The starting design was an antibody Fv modelled against the DNA circularization N-terminal domain-containing protein of Faecousia. Its heavy chain (HC) and light chain (LC) are numbered sequentially here, as is the target. None of these binders was made or assayed, so every structure and binding effect is a prediction.

Target: MQFRNFTWPNEPSSLRVTSRRRTALLEEPGGGWTLQDLGTAARTVTGEGVFFGETAYESLRTLEALLAQGGAGALTLPHVGTLQAVLTELEGEQEPRENFVRYRFTFVEAA

Starting design: VH: EVKLVESGGGLVKPGGSLKLSCTASGITLSRTYMSWVRQIPEKRLEWVASISLFTGPYYPDSVKGRFTISRDNVRNILYLQMSSLRSEDTALYYCARLNAVSYWGQGTLVTVSS VL: DIVMTQAAFSNPVTLGTSASISCRSTKSLLDDDGYNNLYWYLQKPGQSPQLLIYQASIRASGVPDRFSSSGSGTDFTLRISRVEAEDVGVYYCAQHLSIHPTFGGGTKLEIK

Co-folded model of the target and the binder:
Amino acid sequence: MQFRNFTWPNEPSSLRVTSRRRTALLEEPGGGWTLQDLGTAARTVTGEGVFFGETAYESLRTLEALLAQGGAGALTLPHVGTLQAVLTELEGEQEPRENFVRYRFTFVEAA
Amino acid sequence: EVKLVESGGGLVKPGGSLKLSCTASGITLSRTYMSWVRQIPEKRLEWVASISLFTGPYYPDSVKGRFTISRDNVRNILYLQMSSLRSEDTALYYCARLNAVSYWGQGTLVTVSS
Amino acid sequence: DIVMTQAAFSNPVTLGTSASISCRSTKSLLDDDGYNNLYWYLQKPGQSPQLLIYQASIRASGVPDRFSSSGSGTDFTLRISRVEAEDVGVYYCAQHLSIHPTFGGGTKLEIK
Repeated sequence: MQFRNFTWPNEPSSLRVTSRRRTALLEEPGGGWTLQDLGTAARTVTGEGVFFGETAYESLRTLEALLAQGGAGALTLPHVGTLQAVLTELEGEQEPRENFVRYRFTFVEAA
Repeated sequence: EVKLVESGGGLVKPGGSLKLSCTASGITLSRTYMSWVRQIPEKRLEWVASISLFTGPYYPDSVKGRFTISRDNVRNILYLQMSSLRSEDTALYYCARLNAVSYWGQGTLVTVSS
Repeated sequence: DIVMTQAAFSNPVTLGTSASISCRSTKSLLDDDGYNNLYWYLQKPGQSPQLLIYQASIRASGVPDRFSSSGSGTDFTLRISRVEAEDVGVYYCAQHLSIHPTFGGGTKLEIK
């Protein structure tokens, strides 16, 4: 897995790609309703895992810098391919131990 | 739906202090990079603080040492503690997420006047 | 600090025609990945800023395709085709090359 110039030193333990369609519910005079299909929404990629080893904290800080930068970039996923995405959320365990960091992230597909 | 609502603005004398609040819904502040941006009326926008998960906070030299950004992760509230206020700090203060998925509050007005 | 420069006013335009707004930076906004870290914001009267364009060319979600941006490095242009009354406001460029964004002075779109 890769985002921009950052390559995961080991794969996330879980990875979820969520695809949705945009819809509008229109209530009609006299009762009833119509579901309007407005096309696909931006996909969301969520994942979690562990960084370990000598570079664990450096990996987390690199992801934080990308979160702070906030721009879109190439996100390459195993078995899915590459999409343009924005890193919008990042969570990490605050327990600093030797070389162990748990993380969770959210990417939103760029328009 | 994401909503950011600022409060705590008002009139204060030079040298005084004020604490701004930003109540967030639809986003989790403990997981995002958040900023305060101010706007001098009818003039430019100026970044004044950001807070991150693991590093920072960050400030420009114009406010460093006088302003403190913080957050309450339980209540999902972002704060800006302002001290040693000057007349040039008079502005509309926005709570914002400045990435490509951007959100801005409505702003809260701070007036620093003798 | 990276200084962002804009003219305070656009050339006045007639509704339905095109407008252009220029922005210059004192430093190249091109990053190591090849993205230009220039953002465009619109502030409509009485409203908060809203993101129009990020990374010099990408429209934010929900922004009409009549808004486009071009340029690279230090010189950038926002173009609005078929200007509508709702496009009135102040347009800001901003750099996001580092975690310390800086904003231009804003360009007011005028309609004759």

HC CDR-H2 sat on a target helix, hydrogen-bonding to E64 and laying L53 and F54 against nearby leucines. CDR-H1 met the target strand at E89 to E91, and CDR-H3 touched target G70, V86 and T88. The LC covered the target loop around G71 and reached R4 and N5 with CDR-L1. Each design was made from, and compared with, the best so far, called the reference.

With HC S52Y, HC T55K and LC Y39I, the binder was predicted to bind the target far less avidly. No reliable pose emerged. HC S52 and T55 had both hydrogen-bonded to target E64, while LC Y39 had grazed target Q69 to G71. Two long side chains may have crowded E64, even though lysine offered a complementary charge, but the three effects could not be separated.

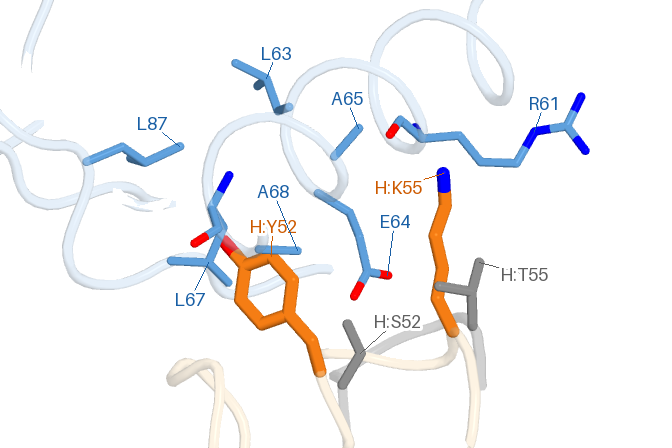
HC S52Y and T55K overlaid on the earlier pose near target R61, E64 and L67, with old side chains gray, new ones orange and target residues blue. Throughout, dashed lines are the polar contacts of just the one model drawn; some don't hold up in repeat predictions, and the text doesn't count them.

With LC Y39F and LC I99L, the predicted association seemed to deteriorate sharply, leaving the binder's placement uncertain. LC Y39, only lightly in contact, gave up its hydroxyl, and LC I99, which had rested on target A68, had its branch point moved. Both mutations were conservative, and the old contacts did not explain so large an effect.

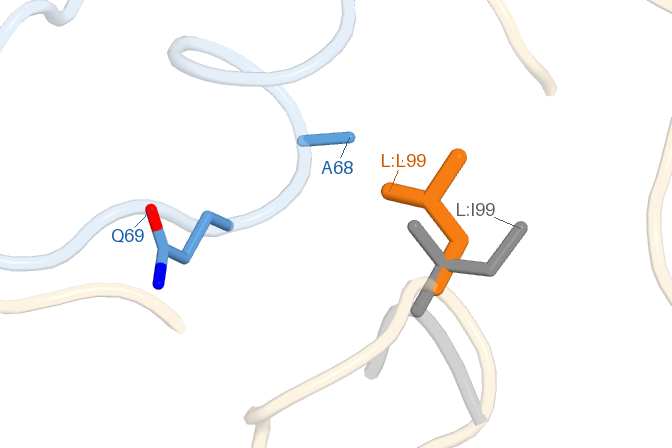
LC I99L overlaid on the earlier pose beside target A68 and Q69.

The design with HC T55K and LC I58R was predicted to be strongly affinity-lowering. It could not be docked with confidence. LC I58 had made no lasting target contact, so suspicion fell on losing the hydroxyl that HC T55 offered target E64. Lysine would also have placed a positive charge near target R61. T55K was never tried alone, however.

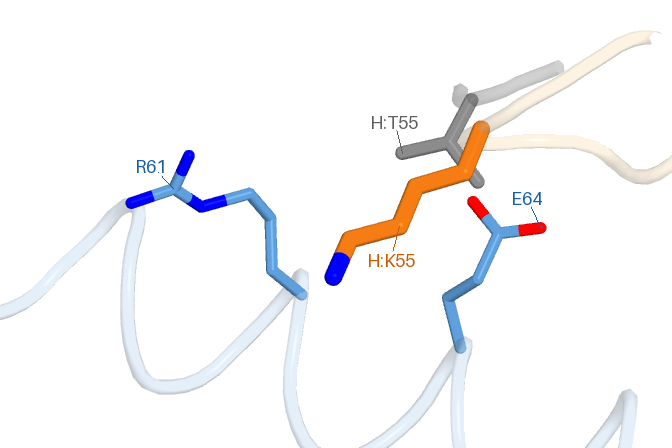
HC T55K overlaid on the earlier pose near target R61 and E64.

LC Y35A and LC I99L were expected to leave the binder binding much less tightly, with no dependable model of the complex. LC Y35 had lain against target R4 and G73 and hydrogen-bonded to Q84, a reach that alanine could not match. Because I99L again altered the contact with target A68, either mutation could have been responsible.

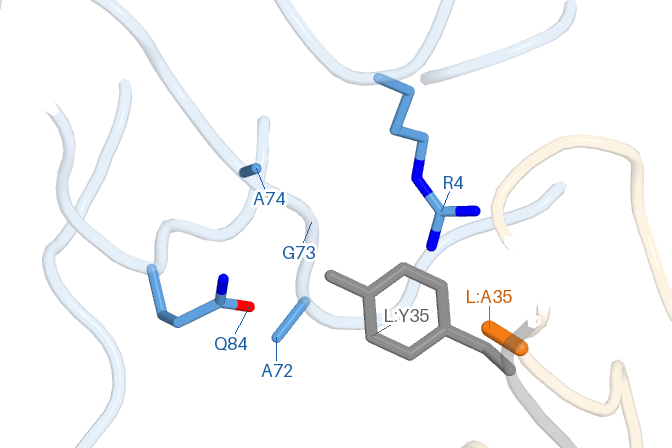
LC Y35A with target R4, G73 and Q84.

With LC D33E, the binder was predicted to bind more avidly. Aspartate had formed a salt bridge with target R4 and a hydrogen bond to N5. Glutamate kept both, and also packed against N5 and hydrogen-bonded to its backbone. The extra methylene apparently let the same charge reach further into this loop. This design became the reference.

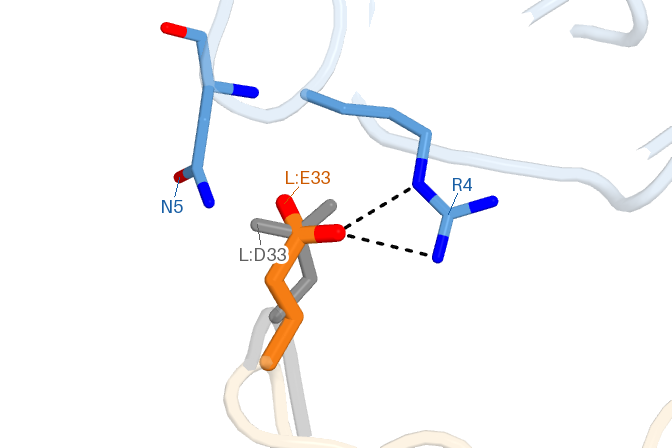
LC D33E with target R4 and N5.

With LC Y54R, the modelled association seemed to deteriorate greatly, and no credible pose remained. This framework tyrosine had only brushed target A72, A110 and A111. A charged guanidinium may have been poorly accommodated beside those nonpolar side chains, though such faint contacts gave little to reason from.

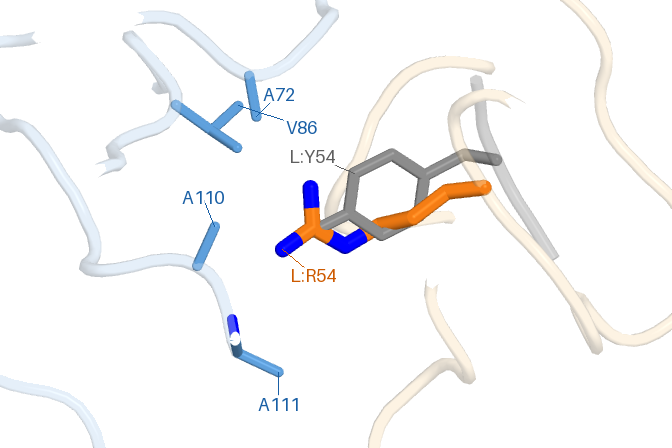
LC Y54R overlaid on the earlier pose near target A72, V86, A110 and A111.

The design with HC R31G was computed to be affinity-lowering. Arginine had packed along target E89 and E91 and formed a salt bridge with E91. Glycine retained only the backbone-to-backbone hydrogen bond with target L90. The main chain could thus still pair with the strand, but the long cationic side chain evidently added something on this acidic surface.

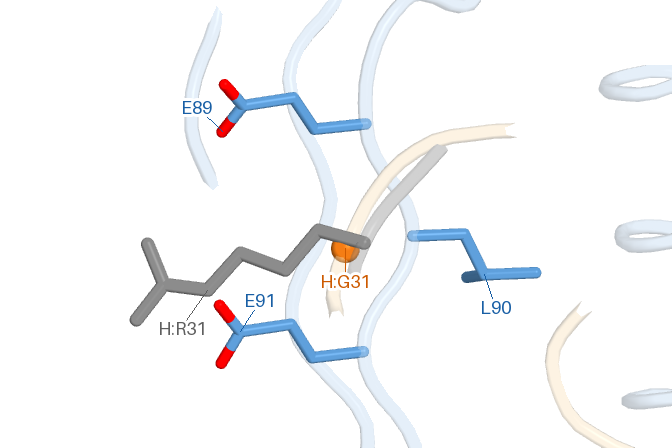
HC R31G with target E89, L90 and E91.

HC A100P and LC Y35N were predicted to leave the binder binding far less tightly. Its position on the target became doubtful. HC A100 had touched target V86 and shared a backbone hydrogen bond with G70, which proline, lacking an amide hydrogen and restricting the loop, could have disrupted. Asparagine meanwhile removed the LC ring that had covered target R4 and G73. Either loss was a plausible cause.

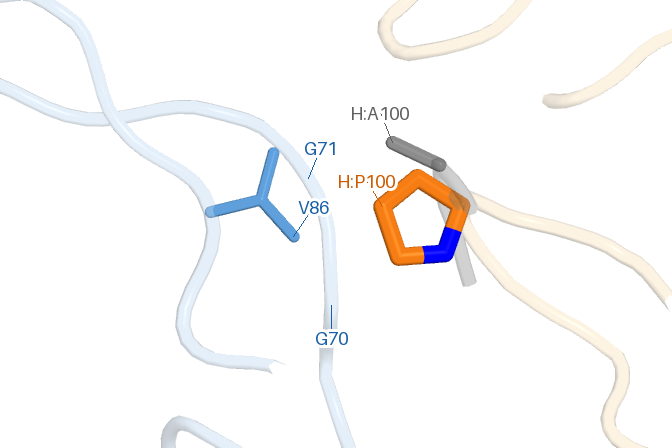
HC A100P with target G70, G71 and V86.

With HC R97H and LC Y39Q, the binder was expected to bind less avidly. HC R97 had packed against target T88, which histidine scarcely reached, and glutamine lost the light touch of LC Y39 on target Q69 to G71. New contacts appeared elsewhere, including a hydrogen bond from HC N99 to the backbone of target L87, but apparently did not compensate for the two smaller side chains.

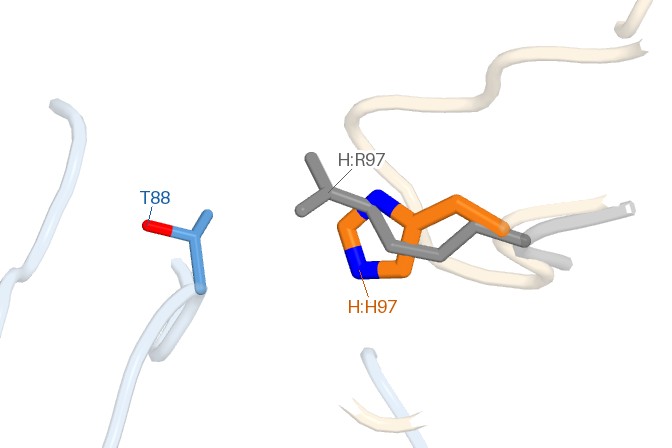
HC R97H with target T88.

With LC E33T, the predicted association seemed to deteriorate severely, and the complex had no well-defined pose. Threonine was too short to match the reach of glutamate toward target N5 and had no charge to pair with R4. Together with the earlier aspartate, this suggested that the position needed a carboxylate first and benefited from length second.

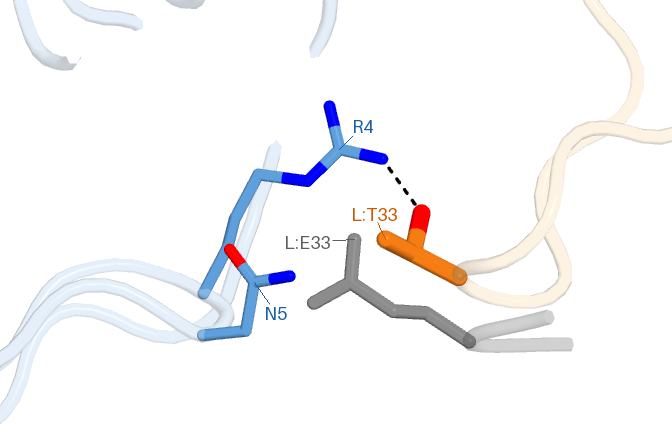
LC E33T with target R4 and N5.

The design with LC Y54L was predicted to be affinity-enhancing. Tyrosine had skimmed target A72, A110 and A111, whereas leucine skimmed only A72. The gains lay elsewhere: HC S52 packed against target E64, and HC N99 hydrogen-bonded to the backbones of A68 and Q69. A smaller nonpolar residue may have let the Fv settle more closely, something arginine had not achieved. This design became the reference.

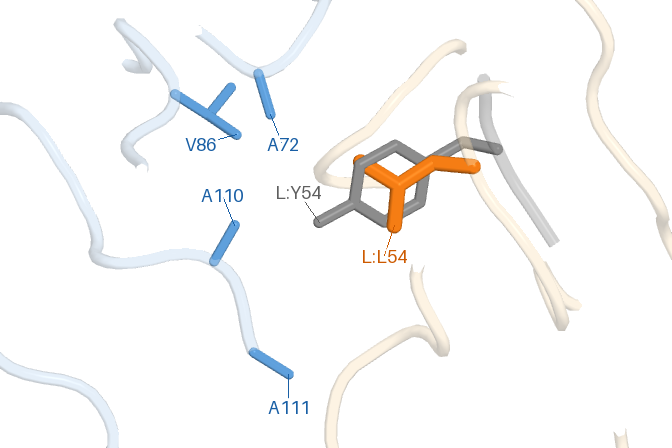
LC Y54L with target A72, V86, A110 and A111.

LC D31T was expected to leave the binder binding much less tightly. No trustworthy arrangement was found. LC D31 had formed a salt bridge with target R4, which neutral threonine could not replace. As at LC position 33, removing one carboxylate was enough, suggesting that R4 was best held by both acids together.

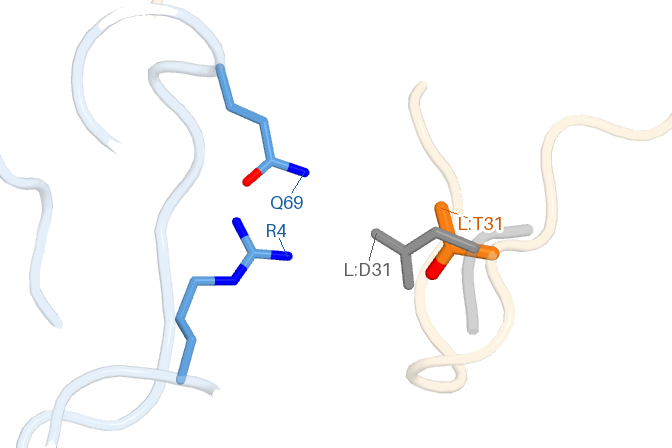
LC D31T overlaid on the earlier pose near target R4 and Q69.

With HC S52G, HC R97F and LC D32S, the binder was computed to bind more avidly. Glycine gave up the serine's hydrogen bond to target E64, so that bond was dispensable in this setting. Phenylalanine kept the packing on target T88 but lost the arginine's bond to its backbone, and LC position 32 had no persistent contact before or after. HC N99 traded its bonds to target A68 and Q69 for one to the L87 backbone, while HC V101 gained contact with target V108. CDR-H3 may have fitted the strands better, although no single mutation could be credited. All three entered the reference.

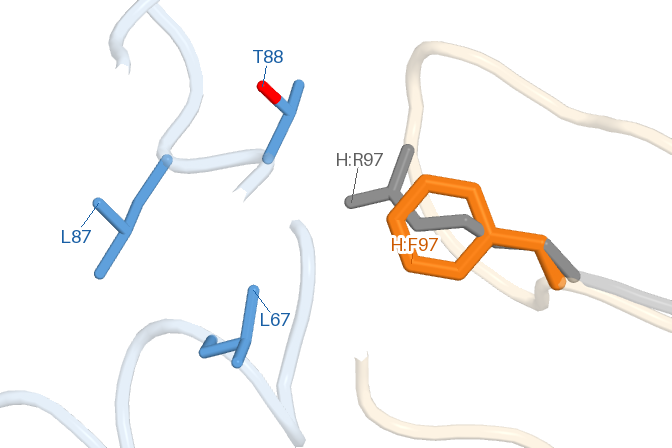
HC R97F with target L67, L87 and T88.

With HC T32S, F54L and F97I, the modelled association seemed to deteriorate markedly. HC F54 had spanned target L60, E64, L90 and G92, whereas leucine packed only on L60 and kept the backbone bond to E64. Isoleucine lost target T88, and serine retained only a faint touch on L67. The recent CDR-H3 contacts with target L87 and V108 also vanished, though LC Y35 gained a bond to Q84. The aliphatic side chains probably covered too little of the surface that the two rings had occupied.

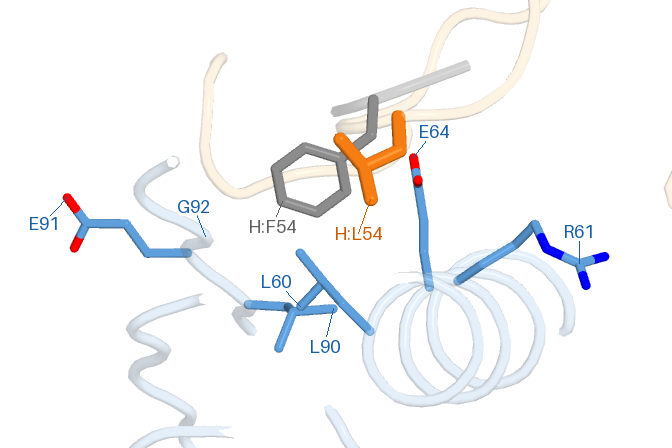
HC F54L with target L60, E64, L90 and G92.

The design with LC Y35W and LC Y39W was computed to be affinity-enhancing. LC W39 packed against target G70 and G71, which tyrosine had only grazed. LC W35 touched the target more loosely than its predecessor, losing a hydrogen bond to the A74 backbone, and LC E33 lost its bond to the N5 backbone. Glycines leave the main chain exposed to a flat ring, making W39 the likelier source of the gain, though it was not tested alone. Both mutations joined the reference.

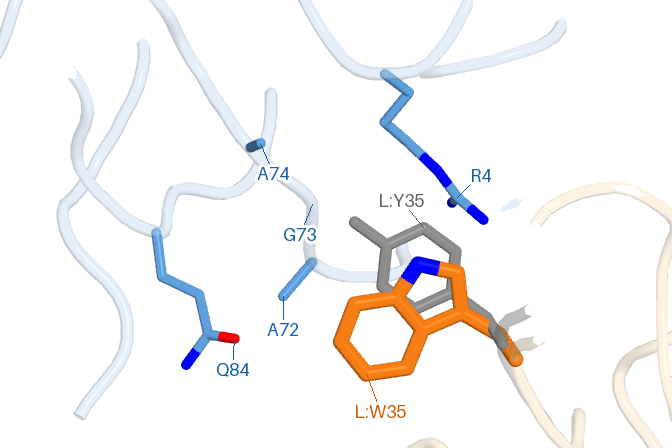
LC Y35W with target R4, A72, G73 and Q84.

LC N37R, W39T and Q55W were predicted to leave the binder binding far less tightly, with its pose unresolved. LC N37 had hydrogen-bonded to target Q69, W39 had covered G70 and G71, and Q55 had packed on G71 and A72 while bonding to the A72 backbone. Two amides became bulkier and the indole disappeared, all along one short target segment, so the damage could not be assigned to one position.

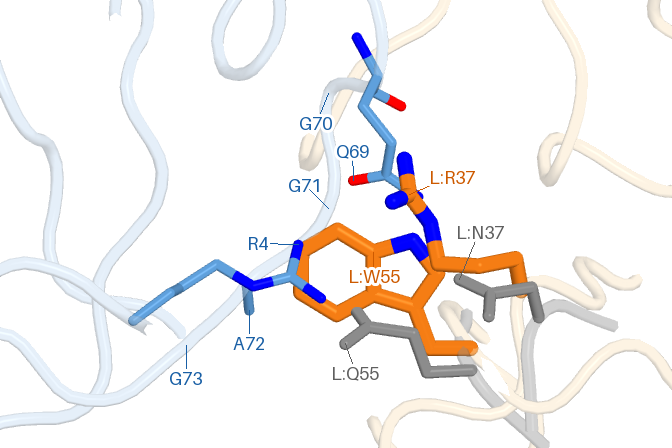
LC Q55W and N37R overlaid on the earlier pose near target R4 and Q69 to G73.

The best design overall carried HC S52G and R97F with LC D32S, D33E, Y35W, Y39W and Y54L. Its interface was modelled with confidence, and it was predicted to bind far better than the starting design.

Final design: VH: EVKLVESGGGLVKPGGSLKLSCTASGITLSRTYMSWVRQIPEKRLEWVASIGLFTGPYYPDSVKGRFTISRDNVRNILYLQMSSLRSEDTALYYCAFLNAVSYWGQGTLVTVSS VL: DIVMTQAAFSNPVTLGTSASISCRSTKSLLDSEGWNNLWWYLQKPGQSPQLLILQASIRASGVPDRFSSSGSGTDFTLRISRVEAEDVGVYYCAQHLSIHPTFGGGTKLEIK

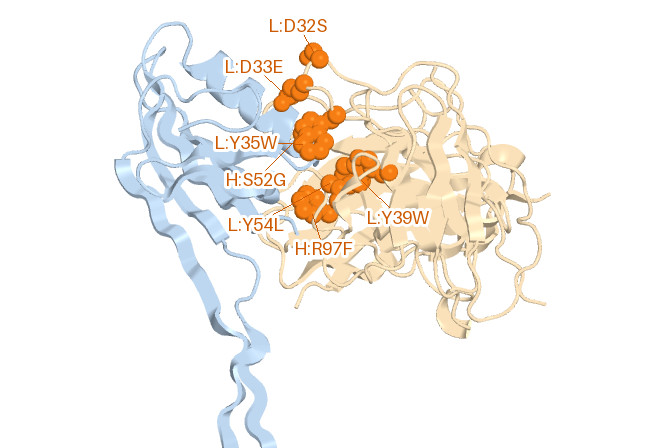
The whole final complex, with the target pale blue, the binder pale orange and side chains that differ from the start as orange spheres.

The predictions favored complementary charges at two sites. Target R4 called for acids at LC positions 31 and 33, preferably glutamate at 33, and target E91 for arginine at HC 31. Between these sites, the favored designs placed aromatic rings at HC 54 against target L60 and L90, at HC 97 against L67 and T88, and at LC 39 over G70 and G71, with another at LC 35. They kept HC T55 bonded to target E64, the amides LC N37 and Q55 bonded to Q69 and A72, and the backbone of HC A100 paired with G70. Leucine suited LC 54, and a small residue suited HC 52.

The clearest things to avoid, according to the models, were neutralizing either acid at target R4, stripping the side chain from HC 31 and putting arginine at LC 54. Shrinking the aromatic residues, adding bulk at target E64 or the glycine loop, proline at HC 100 and leucine at LC 99 were also disfavored, but only on the evidence of combined mutations.